# Reading an Antibody Interface: An Fv against Regulator of Nucleoside Diphosphate Kinase

The target is Regulator of nucleoside diphosphate kinase from Algoriphagus, possibly a single domain of it. Each chain is numbered in order from its first residue.

Target sequence: MKLQLKESDYLIIRSLITNSKTQIPLNEKLKLEEEIQKSRIIKDRNFPPDVVCLGCRVEILDLNSMIKNTLIIVLPEEARIKEQKVSLFAPLAIALLGEKEGQIIQWKVQRGTLRLKIIKVEQAVD

Starting antibody Fv, heavy and light chains: VH: DVQLQESGPSLVKPSQTLSLTCSVTGDSITDNSWSWIRKFPGNRLEYMGYVSYDGNTNYNPSLKSRISITRDTSKNQYYLDLNSVTTEDTATYYCANKSLRYWGQGTLVTVSA VL: DIVLTQSPATLSVTPGNSVSLSCRASQSIDLRLHWYQQKSHESPRLLIKYGLRRMSGIPSRFSGSGSGTDFTLSINSVETEDFGMYFCQQSNSDPYTFGGGTKLEIK

Folding the sequences together gives this model.
């Protein structure tokens, strides 16, 4: 399935990852490069309301533990863990970007692979 | 919510040090990077510098060694010290976070004999 | 230092009409250009990050466009609360710099 990427997010991500001054771990940079290459770019006014994009509140259910978590995907400089604001460059945010409500993603962590279901997407809350 | 408030003298004599305090509420001083900006008469804005979340500083070269930005994590405050001021340092001084999302209300400092 | 040149210096408009404000950089700054509004006796208010991204709580009549050296802030159907100063600011290179501002005033 092709991920859907909001055009403004695409332009910002491309700008950030092509700038040598951007502090991003190499793995995350390569993953974002791959993601933007594969994604279908959608104009902002046509972007589906149930797809994860920058500024979204995302509620996820870990199907292994049955624990729910909520995060807001924000620009790197706006990250604030206390407010559940997670950088666009964080591995989990990258894994969620472009995914749709109801989808289950597999997210590889050091301990293995987590199965995360996207329960709710609420756009423009940052 | 993050709120910032400048405090300090409104009048400073030439050659003295201008010292301002920014009090931060709604955030821990160590959870962000914090800056000082000033607005001169005539609406020109200048980014003076910042102290990062890890305590490192970055200063506008135009201010050279005259500027010092420090913080006190126990008081949740950070400070501006600008040495050897002249009348050209008369401005409204703002504290803000580094990315300029959150701003204080500003405080006018006049440098005059 | 990167110089940001804003034009026009003053823009007079009747409420309900649309306007465009220009910011030109002395060298390419990619998308690292941000727009602020400052009304009399208030602090600057961040409107647009990275040339394109309208901040939460900013009315949809505000939009940003451009990249590289030429940037535009557009205000569709200007409202009376929109009058004031508008500044662009770059974060591409240290030190961060601001444009000279555009004053938006009632015609």
């Amino acid at each position: 399935m092709k991920l859907q990427l909001k055009e403004s997010d695409y332009l910002i991500i491309r700008s950030l990852i092509t700038n040598s001054k951007t502090q991003i771990p190499l793995n995350e940079k390569l993953k974002l490069e791959e993601e933007i290459q594969k994604s279908r770019i959608i104009k902002d006014r046509n972007f589906p309301p149930d797809v994860v994009c920058l500024g979204c509140r995302v509620e996820i259910l870990d199907l292994n533990s049955m624990i729910k978590n909520t995060l807001i995907i924000v620009l790197p400089e706006e990250a604030r863990i206390k407010e559940q604001k997670v950088s666009l460059f964080a591995p989990l945010a990258i894994a969620l970007l472009g995914e749709k409500e109801g989808q289950i993603i597999q997210w590889k962590v050091q301990r293995g692979t987590l199965r995360l279901k996207i329960i709710k997407v609420e756009q423009a809350v940052d | 919510d993050v709120q910032l408030q400048e405090s300090g003298p409104s009048l400073v004599k030439p050659s003295q040090t201008l010292s301002l305090t920014c009090s931060v509420t709604g955030d821990s001083i160590t959870d962000n990077s914090w800056s000082w900006i000033r607005k001169f008469p005539g609406n020109r804005l200048e980014y003076m510098g910042y102290v990062s979340y890890d305590g490192n500083t970055n200063y506008n070269p135009s201010l050279k060694s005259r500027i010092s930005i420090t913080r006190d994590t126990s008081k949740n405050q950070y400070y501006l010290d600008l040495n050897s001021v002249t009348t050209e340092d008369t401005a409204t001084y703002y504290c803000a976070n580094k990315s300029l999302r959150y701003w204080g209300q500003g405080t006018l400092v006049t440098v005059s004999a | 230092d990167i110089v940001l040149t804003q034009s026009p210096a003053t823009l007079s408009v009747t409420p309900g009409n649309s306007v465009s404000l220009s910011c030109r950089a002395s060298q390419s700054i990619d998308l690292r250009l941000h727009w602020y509004q400052q009304k009399s006796h208030e602090s600057p208010r961040l409107l647009i990050k990275y040339g394109l991204r309208r901040m939460s709580g900013i009315p949809s009549r505000f939009s940003g466009s451009g990249s590289g050296t030429d940037f535009t802030l557009s205000i569709n159907s200007v409202e009376t609360e929109d009058f004031g100063m508008y500044f662009c600011q770059q974060s591409n290179s240290d030190p961060y710099t601001f444009g000279g501002g555009t004053k938006l005033e009632i015609k």

The structures and the shifts in binding described here are all computed predictions; none has been measured.

## CDR-H1 and the target's Arg80

The starting design serves as the first running best. When heavy-chain asparagine 32 to tyrosine is introduced, the complex with the target is predicted to be weaker. Asn32 sits in CDR-H1 and has no lasting contact with the target. Tyr32 does gain one, a hydrogen bond to the target's Arg80, and light-chain Leu52 newly touches the target's Ser8. The contacts therefore do not explain the loss. An added hydrogen bond is no guarantee of a better predicted complex. Asn32 stays.

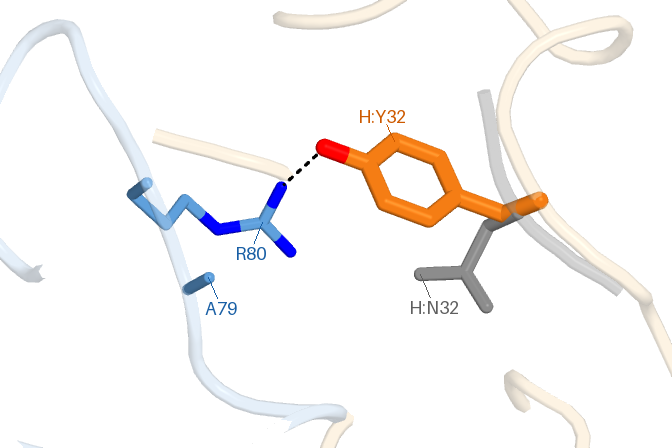
Close-up of heavy-chain asparagine 32 to tyrosine near the target's Arg80, with the old side chain in gray, the new one in orange and the target's residues in blue. The close-ups each come from a single predicted structure, whose polar contacts are dashed; the text counts only contacts that most of the models share.

## CDR-L2 and CDR-H3 around Glu77 and Glu78

The next variant is changed by light-chain tyrosine 50 to aspartate. What follows for binding is a large predicted impairment. Tyr50, in CDR-L2, lies against the target's Ile12, Leu16, Leu75 and Glu77, and also hydrogen-bonds to Glu77. With Asp50 the model no longer places the antibody reliably, so no new contacts can be read. A likely reason is that a small, charged side chain cannot replace the broad aromatic surface that covers those nonpolar residues. Tyr50 is kept.

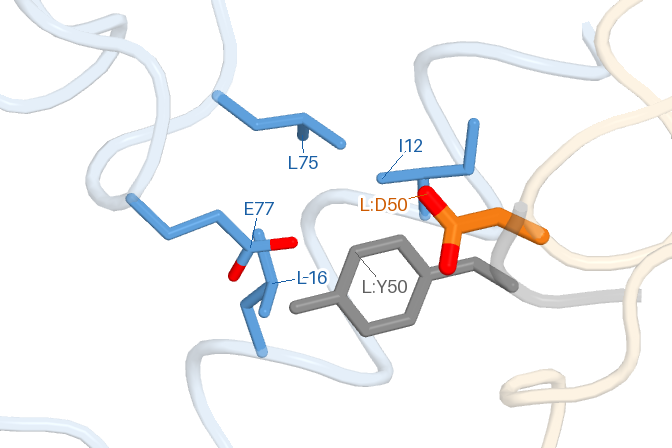
Close-up of light-chain tyrosine 50 to aspartate, with the target's Ile12, Leu16, Leu75 and Glu77.

Three replacements come together in the following variant: heavy-chain serine 99 to arginine, heavy-chain arginine 101 to lysine, and light-chain aspartate 30 to leucine. Should they be adopted, the target is expected to be held much more weakly. In the running best, Ser99 of CDR-H3 rests against the target's Glu77, Arg101 forms a salt bridge with the target's Glu78, and Asp30 of CDR-L1 hydrogen-bonds to the target's Ser15. The variant has no dependable predicted placement, so the fate of each contact is unknown. Nor can the loss be divided among the three from this result alone. None is carried forward.

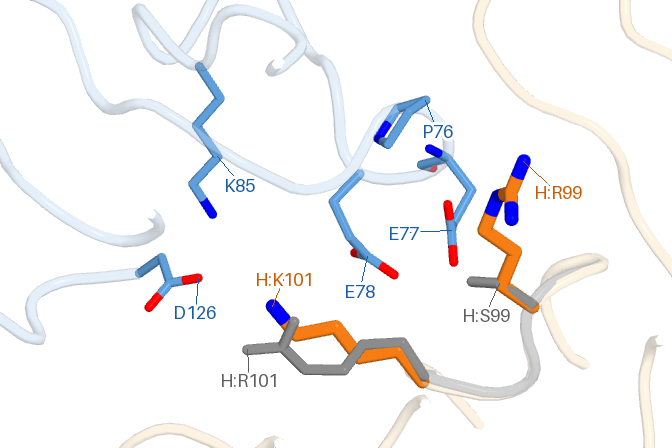
Close-up of heavy-chain serine 99 to arginine and arginine 101 to lysine, with the target's Glu77, Glu78 and Lys85 among the residues drawn.

Heavy-chain serine 99 to arginine is now made alone. With it in place, binding to the target is predicted to be far weaker than for the running best. This single replacement is thus enough for a large predicted loss, though the effects of the other two remain unresolved. On charge alone, arginine might seem suited to the acidic Glu77 that Ser99 touches. Yet the model again finds no trustworthy placement. The much greater size of arginine may be the problem where a small serine fits. Ser99 remains.

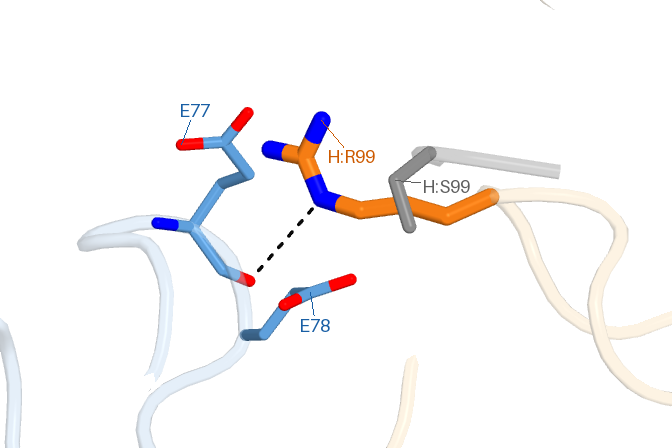
Close-up of heavy-chain serine 99 to arginine, with the target's Glu77 and Glu78.

When light-chain tyrosine 50 to arginine is introduced, the complex with the target is predicted to be much weaker. This is the position already tried as aspartate, now with the opposite charge. Arginine could in principle attract Glu77, but the modelled position of the antibody is again unreliable. Since both a negative and a positive side chain fare badly, the shared loss of the aromatic ring over Ile12, Leu16 and Leu75 is a more plausible reason than the sign of the charge. Tyr50 stays in the running best.

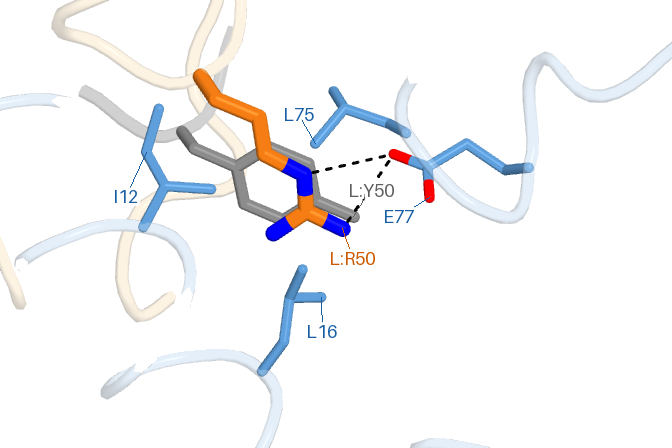
Close-up of light-chain tyrosine 50 to arginine, with the target's Ile12, Leu16, Leu75 and Glu77.

## CDR-L2 at Leu54, and CDR-L1 at Ser15

The binder is next changed by light-chain arginine 53 to glutamine. What follows for binding is no net predicted effect. Arg53, in CDR-L2, lies against the target's Ile12, Leu54 and Leu75, hydrogen-bonds to the backbone of Leu54, and forms a salt bridge with the target's Asp126. Gln53 keeps only the contacts with Leu54 and Leu75. Elsewhere, light-chain Leu52 gains contact with Ser8 and Ile12, and heavy-chain Arg101 with Glu78, while light-chain Arg32 loses a hydrogen bond to Thr22. The polar contacts of Arg53 seem dispensable, perhaps because these small gains offset them. Arg53 is retained.

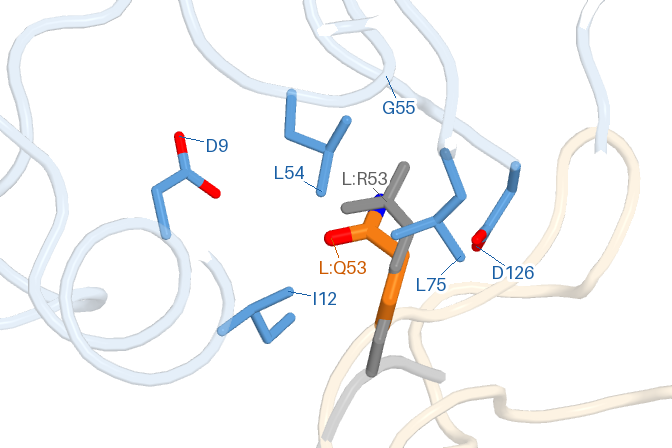
Close-up of light-chain arginine 53 to glutamine, with the target's Ile12, Leu54, Leu75 and Asp126 among the residues drawn.

Should light-chain aspartate 30 to asparagine be adopted, the target is predicted to be held far more weakly. Asp30 hydrogen-bonds to the target's Ser15. Asparagine is nearly the same size and can also form hydrogen bonds, but it lacks the negative charge. The loss of that charge is the obvious suspect. Still, the known contact does not account for so large an effect, and the variant has no reliable modelled placement to examine. Asp30 is kept.

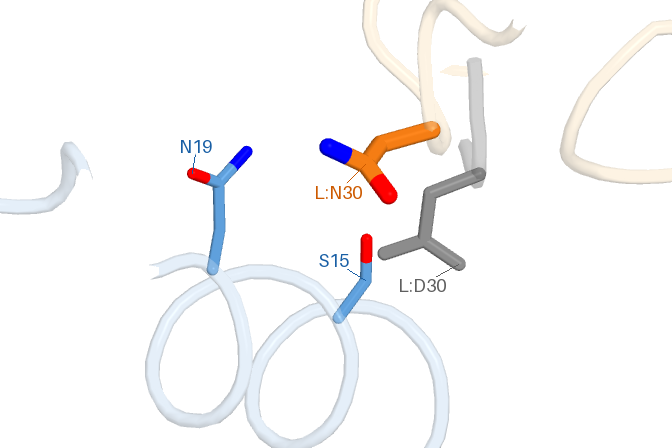
Close-up of light-chain aspartate 30 to asparagine, with the target's Ser15 and Asn19.

The next replacement returns to the arginine in CDR-L2: light-chain arginine 53 to tyrosine. With it in place, binding to the target is predicted to be stronger than for the running best. Tyr53 gives up the salt bridge with Asp126 and the hydrogen bond to the backbone of Leu54, but still covers Ile12, Leu54 and Leu75. An uncharged aromatic side chain probably suits these nonpolar neighbors better. Light-chain Arg32 also shifts its hydrogen bond from Thr22 to the backbone of Ser15. Tyr53 is carried forward in the new running best.

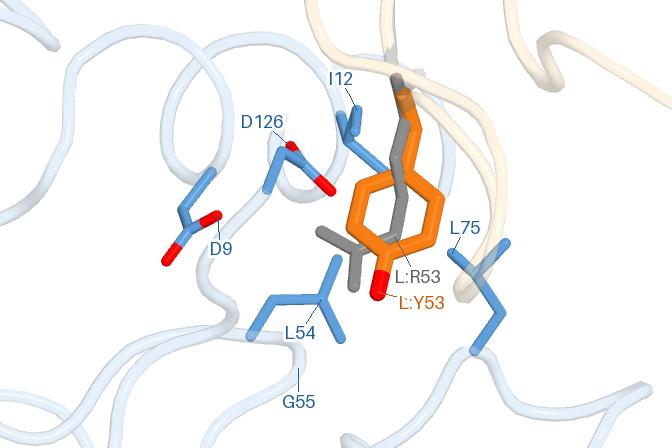
Close-up of light-chain arginine 53 to tyrosine, with the target's Ile12, Leu54, Leu75 and Asp126 among the residues drawn.

Another variant combines heavy-chain tyrosine 102 to proline, light-chain aspartate 30 to asparagine, and light-chain tyrosine 50 to phenylalanine. When these are introduced, the complex with the target is predicted to be much weaker. Tyr102, in CDR-H3, only grazes the target's Glu78 and Arg80. Asp30 hydrogen-bonds to Ser15, and Tyr50 both covers Leu16 and Leu75 and hydrogen-bonds to Glu77. Phenylalanine would keep the ring of Tyr50 but lose its hydroxyl. Because asparagine 30 alone was costly in an earlier background, it could account for much of this loss. The other two cannot be judged separately. All three are dropped.

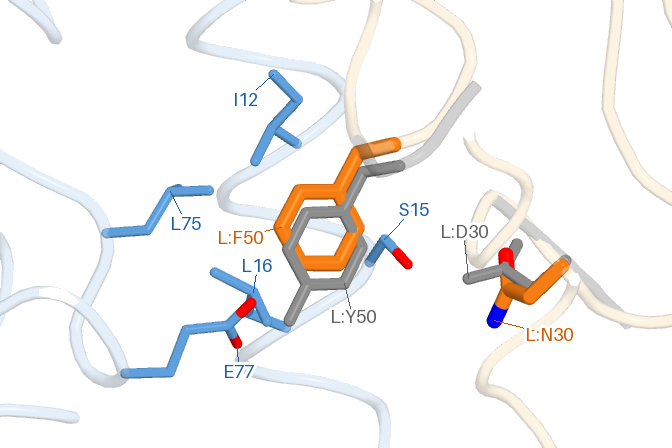
Close-up of light-chain tyrosine 50 to phenylalanine and aspartate 30 to asparagine, with the target's Ser15, Leu16, Leu75 and Glu77 among the residues drawn.

The binder is then changed by light-chain arginine 32 to asparagine. What follows for binding is a predicted impairment. Arg32, in CDR-L1, rests against the target's Asn19 and hydrogen-bonds to the backbone of Ser15. Asn32 has only faint contact with either residue, although neighboring light-chain Leu31 gains contact with Ile12. The shorter side chain probably covers too little of the target here. Arg32 remains.

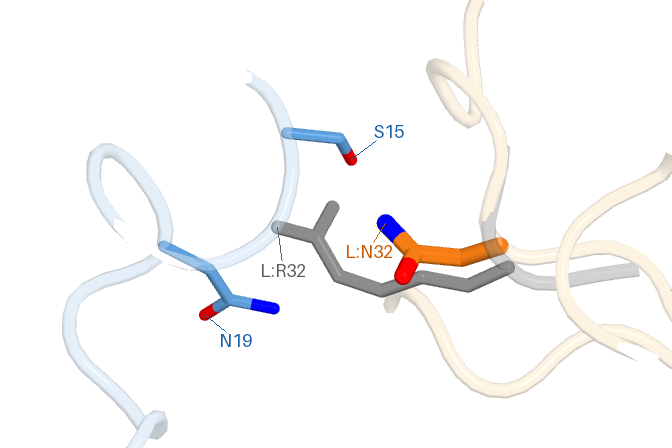
Close-up of light-chain arginine 32 to asparagine, with the target's Ser15 and Asn19.

## The Arg80 and Asn19 edges

Three replacements arrive together: heavy-chain asparagine 32 to aspartate, light-chain glycine 51 to alanine, and light-chain tyrosine 96 to tryptophan. Should they be adopted, the target is predicted to be held more tightly. Asp32 forms a salt bridge with the target's Arg80, where Asn32 had no lasting contact; opposite charges offer a reasonable explanation. Positions 51, in CDR-L2, and 96, in CDR-L3, have no steady target contact before or after. The gain still belongs to the set, since no variant separates its members. All three join Tyr53 in the running best.

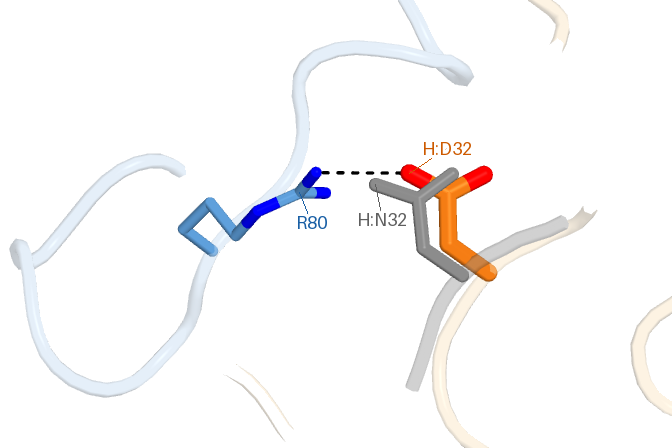
Close-up of heavy-chain asparagine 32 to aspartate, with the target's Arg80.

Next comes light-chain arginine 32 to phenylalanine. With it in place, binding to the target is predicted to be stronger than for the running best. Arg32 now touches only Asn19, whereas Phe32 reaches Ser15, Leu16 and Asn19. A large, uncharged aromatic side chain likely offers more useful nonpolar contact, particularly with Leu16. The backbone of light-chain Asn92 also gains a hydrogen bond to the target's Lys21, while heavy-chain Ser99 loses one to Glu78. Phe32 is carried forward.

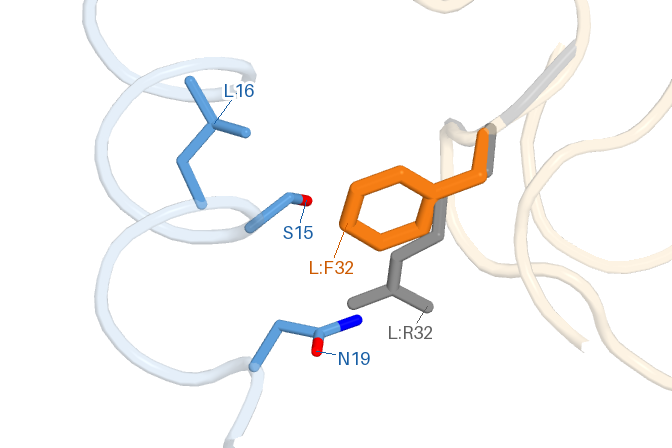
Close-up of light-chain arginine 32 to phenylalanine, with the target's Ser15, Leu16 and Asn19.

## CDR-L3, CDR-H1 and CDR-H3 at the rim

When light-chain asparagine 92 to tyrosine is introduced, the complex with the target is predicted to be no different. Residue 92 lies in CDR-L3, and its backbone makes the hydrogen bond to the target's Lys21. That bond persists with Tyr92. A contact made by the backbone can survive a change of side chain, which fits the neutral result. Asn92 stays.

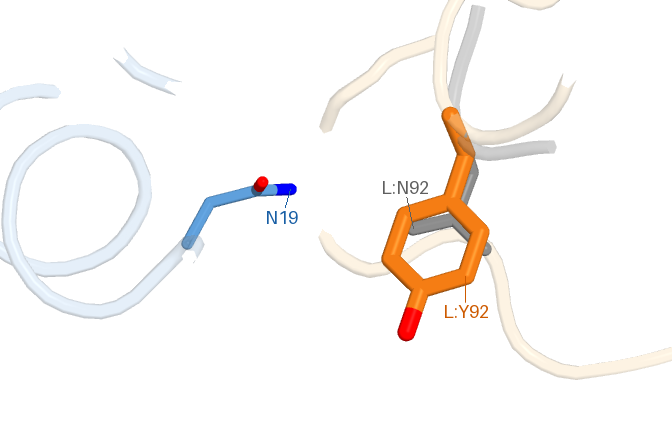
Close-up of light-chain asparagine 92 to tyrosine, with the target's Asn19.

The binder is changed by heavy-chain aspartate 27 to leucine. What follows for binding is no net predicted effect. Asp27, in CDR-H1, forms a salt bridge with the target's Arg80; the uncharged Leu27 keeps only a glancing contact. The likely reason that this costs so little is that heavy-chain Asp32 also pairs with Arg80 in the running best, leaving one acidic partner. Asp27 is retained.

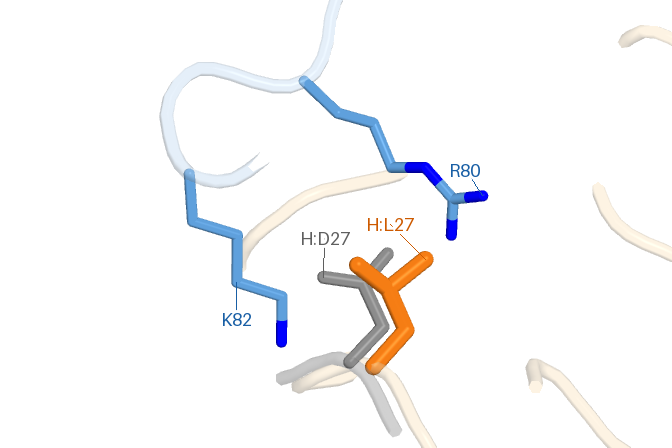
Close-up of heavy-chain aspartate 27 to leucine, with the target's Arg80 and Lys82.

A further variant joins heavy-chain serine 99 to glycine, light-chain tyrosine 53 to leucine, and light-chain asparagine 92 to serine. Should they be adopted, the target is predicted to be held more weakly. Gly99 has no side chain with which to keep the contact Ser99 made with Glu77. Leu53 still lies against Leu54 and Leu75, and the backbone of Ser92 still hydrogen-bonds to Lys21. The lost contact at position 99 is the visible difference, but the three effects cannot be separated. The running best keeps Ser99, Tyr53 and Asn92.

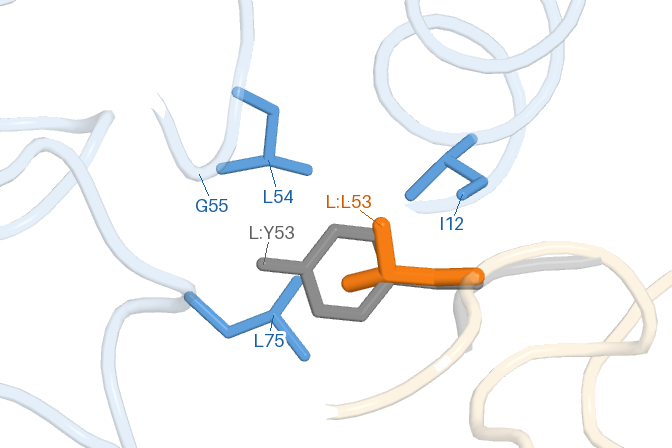
Close-up of light-chain tyrosine 53 to leucine, with the target's Ile12, Leu54, Gly55 and Leu75.

The last variant carries heavy-chain glycine 26 to alanine. With it in place, binding to the target is predicted to be about the same as for the running best. Residue 26, in CDR-H1, has no steady target contact as either glycine or alanine, so a small added methyl group has little to act on. The hydrogen bond from the backbone of light-chain Asn92 to Lys21 disappears, apparently without net cost. Gly26 stays.

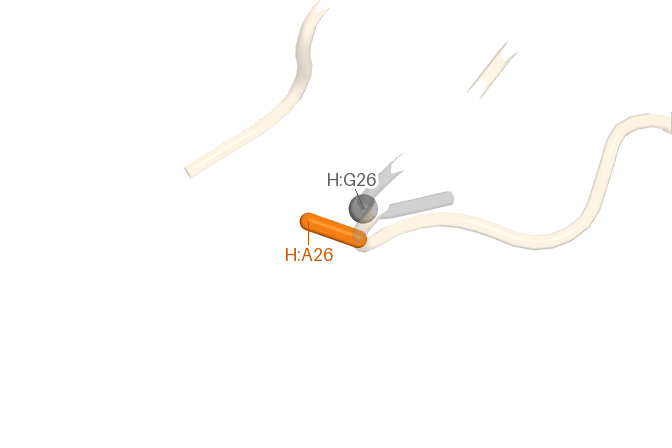
Close-up of heavy-chain glycine 26 to alanine, with no target residue near enough to be drawn.

## The final design

The overall best is the variant that introduced light-chain Phe32. It also carries light-chain Tyr53, Ala51 and Trp96, and heavy-chain Asp32. Its binding is predicted to be far stronger than that of the starting design.

Final antibody Fv, heavy and light chains: VH: DVQLQESGPSLVKPSQTLSLTCSVTGDSITDDSWSWIRKFPGNRLEYMGYVSYDGNTNYNPSLKSRISITRDTSKNQYYLDLNSVTTEDTATYYCANKSLRYWGQGTLVTVSA VL: DIVLTQSPATLSVTPGNSVSLSCRASQSIDLFLHWYQQKSHESPRLLIKYALYRMSGIPSRFSGSGSGTDFTLSINSVETEDFGMYFCQQSNSDPWTFGGGTKLEIK

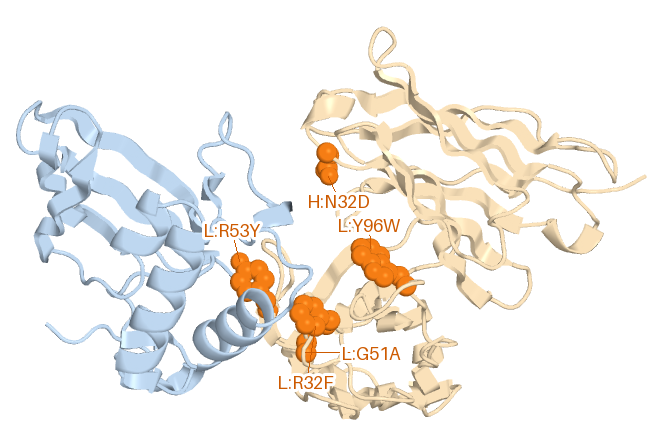
The whole final complex, with the target in pale blue, the binder in pale orange and the side chains that differ from the start as orange spheres.

## What this target wants from a binder

The predictions favor a light chain that lays aromatic side chains over the target's nonpolar patches. Light-chain Tyr50 is the clearest case: neither aspartate nor arginine can stand in for it beside Ile12, Leu16, Leu75 and Glu77. Whether its hydroxyl is needed remains open, because phenylalanine was tried only in company. At light-chain position 53, tyrosine is favored over arginine beside Leu54 and Leu75, while glutamine merely matches arginine. Leucine there remains unresolved. At light-chain position 32, phenylalanine is favored over arginine, and the short asparagine is best avoided.

Polar positions need more exact choices. Light-chain Asp30, beside Ser15, should stay aspartate: asparagine alone brings a large predicted loss, and leucine appears only in a poor combination. Heavy-chain Ser99, near Glu77, should stay small but keep its side chain. Arginine alone is strongly disfavored, and glycine belongs to a weaker combination.

The target's Arg80 invites an acidic partner in CDR-H1. Heavy-chain Asp32 supplies one, although its benefit was seen only alongside two other replacements; tyrosine at that position is disfavored despite its hydrogen bond. With Asp32 present, Asp27 appears replaceable. Heavy-chain Arg101 faces Glu78 with a suitable opposite charge, but its importance was never isolated.

The broader lesson is to judge a contact by its setting, not by its type. Here, the predictions favor giving up a salt bridge for a better aromatic fit at one position, and suggest gaining one at another. Positions that meet the target only through their backbone, such as light-chain Asn92, or not at all, such as heavy-chain Gly26, offer less to gain from a new side chain.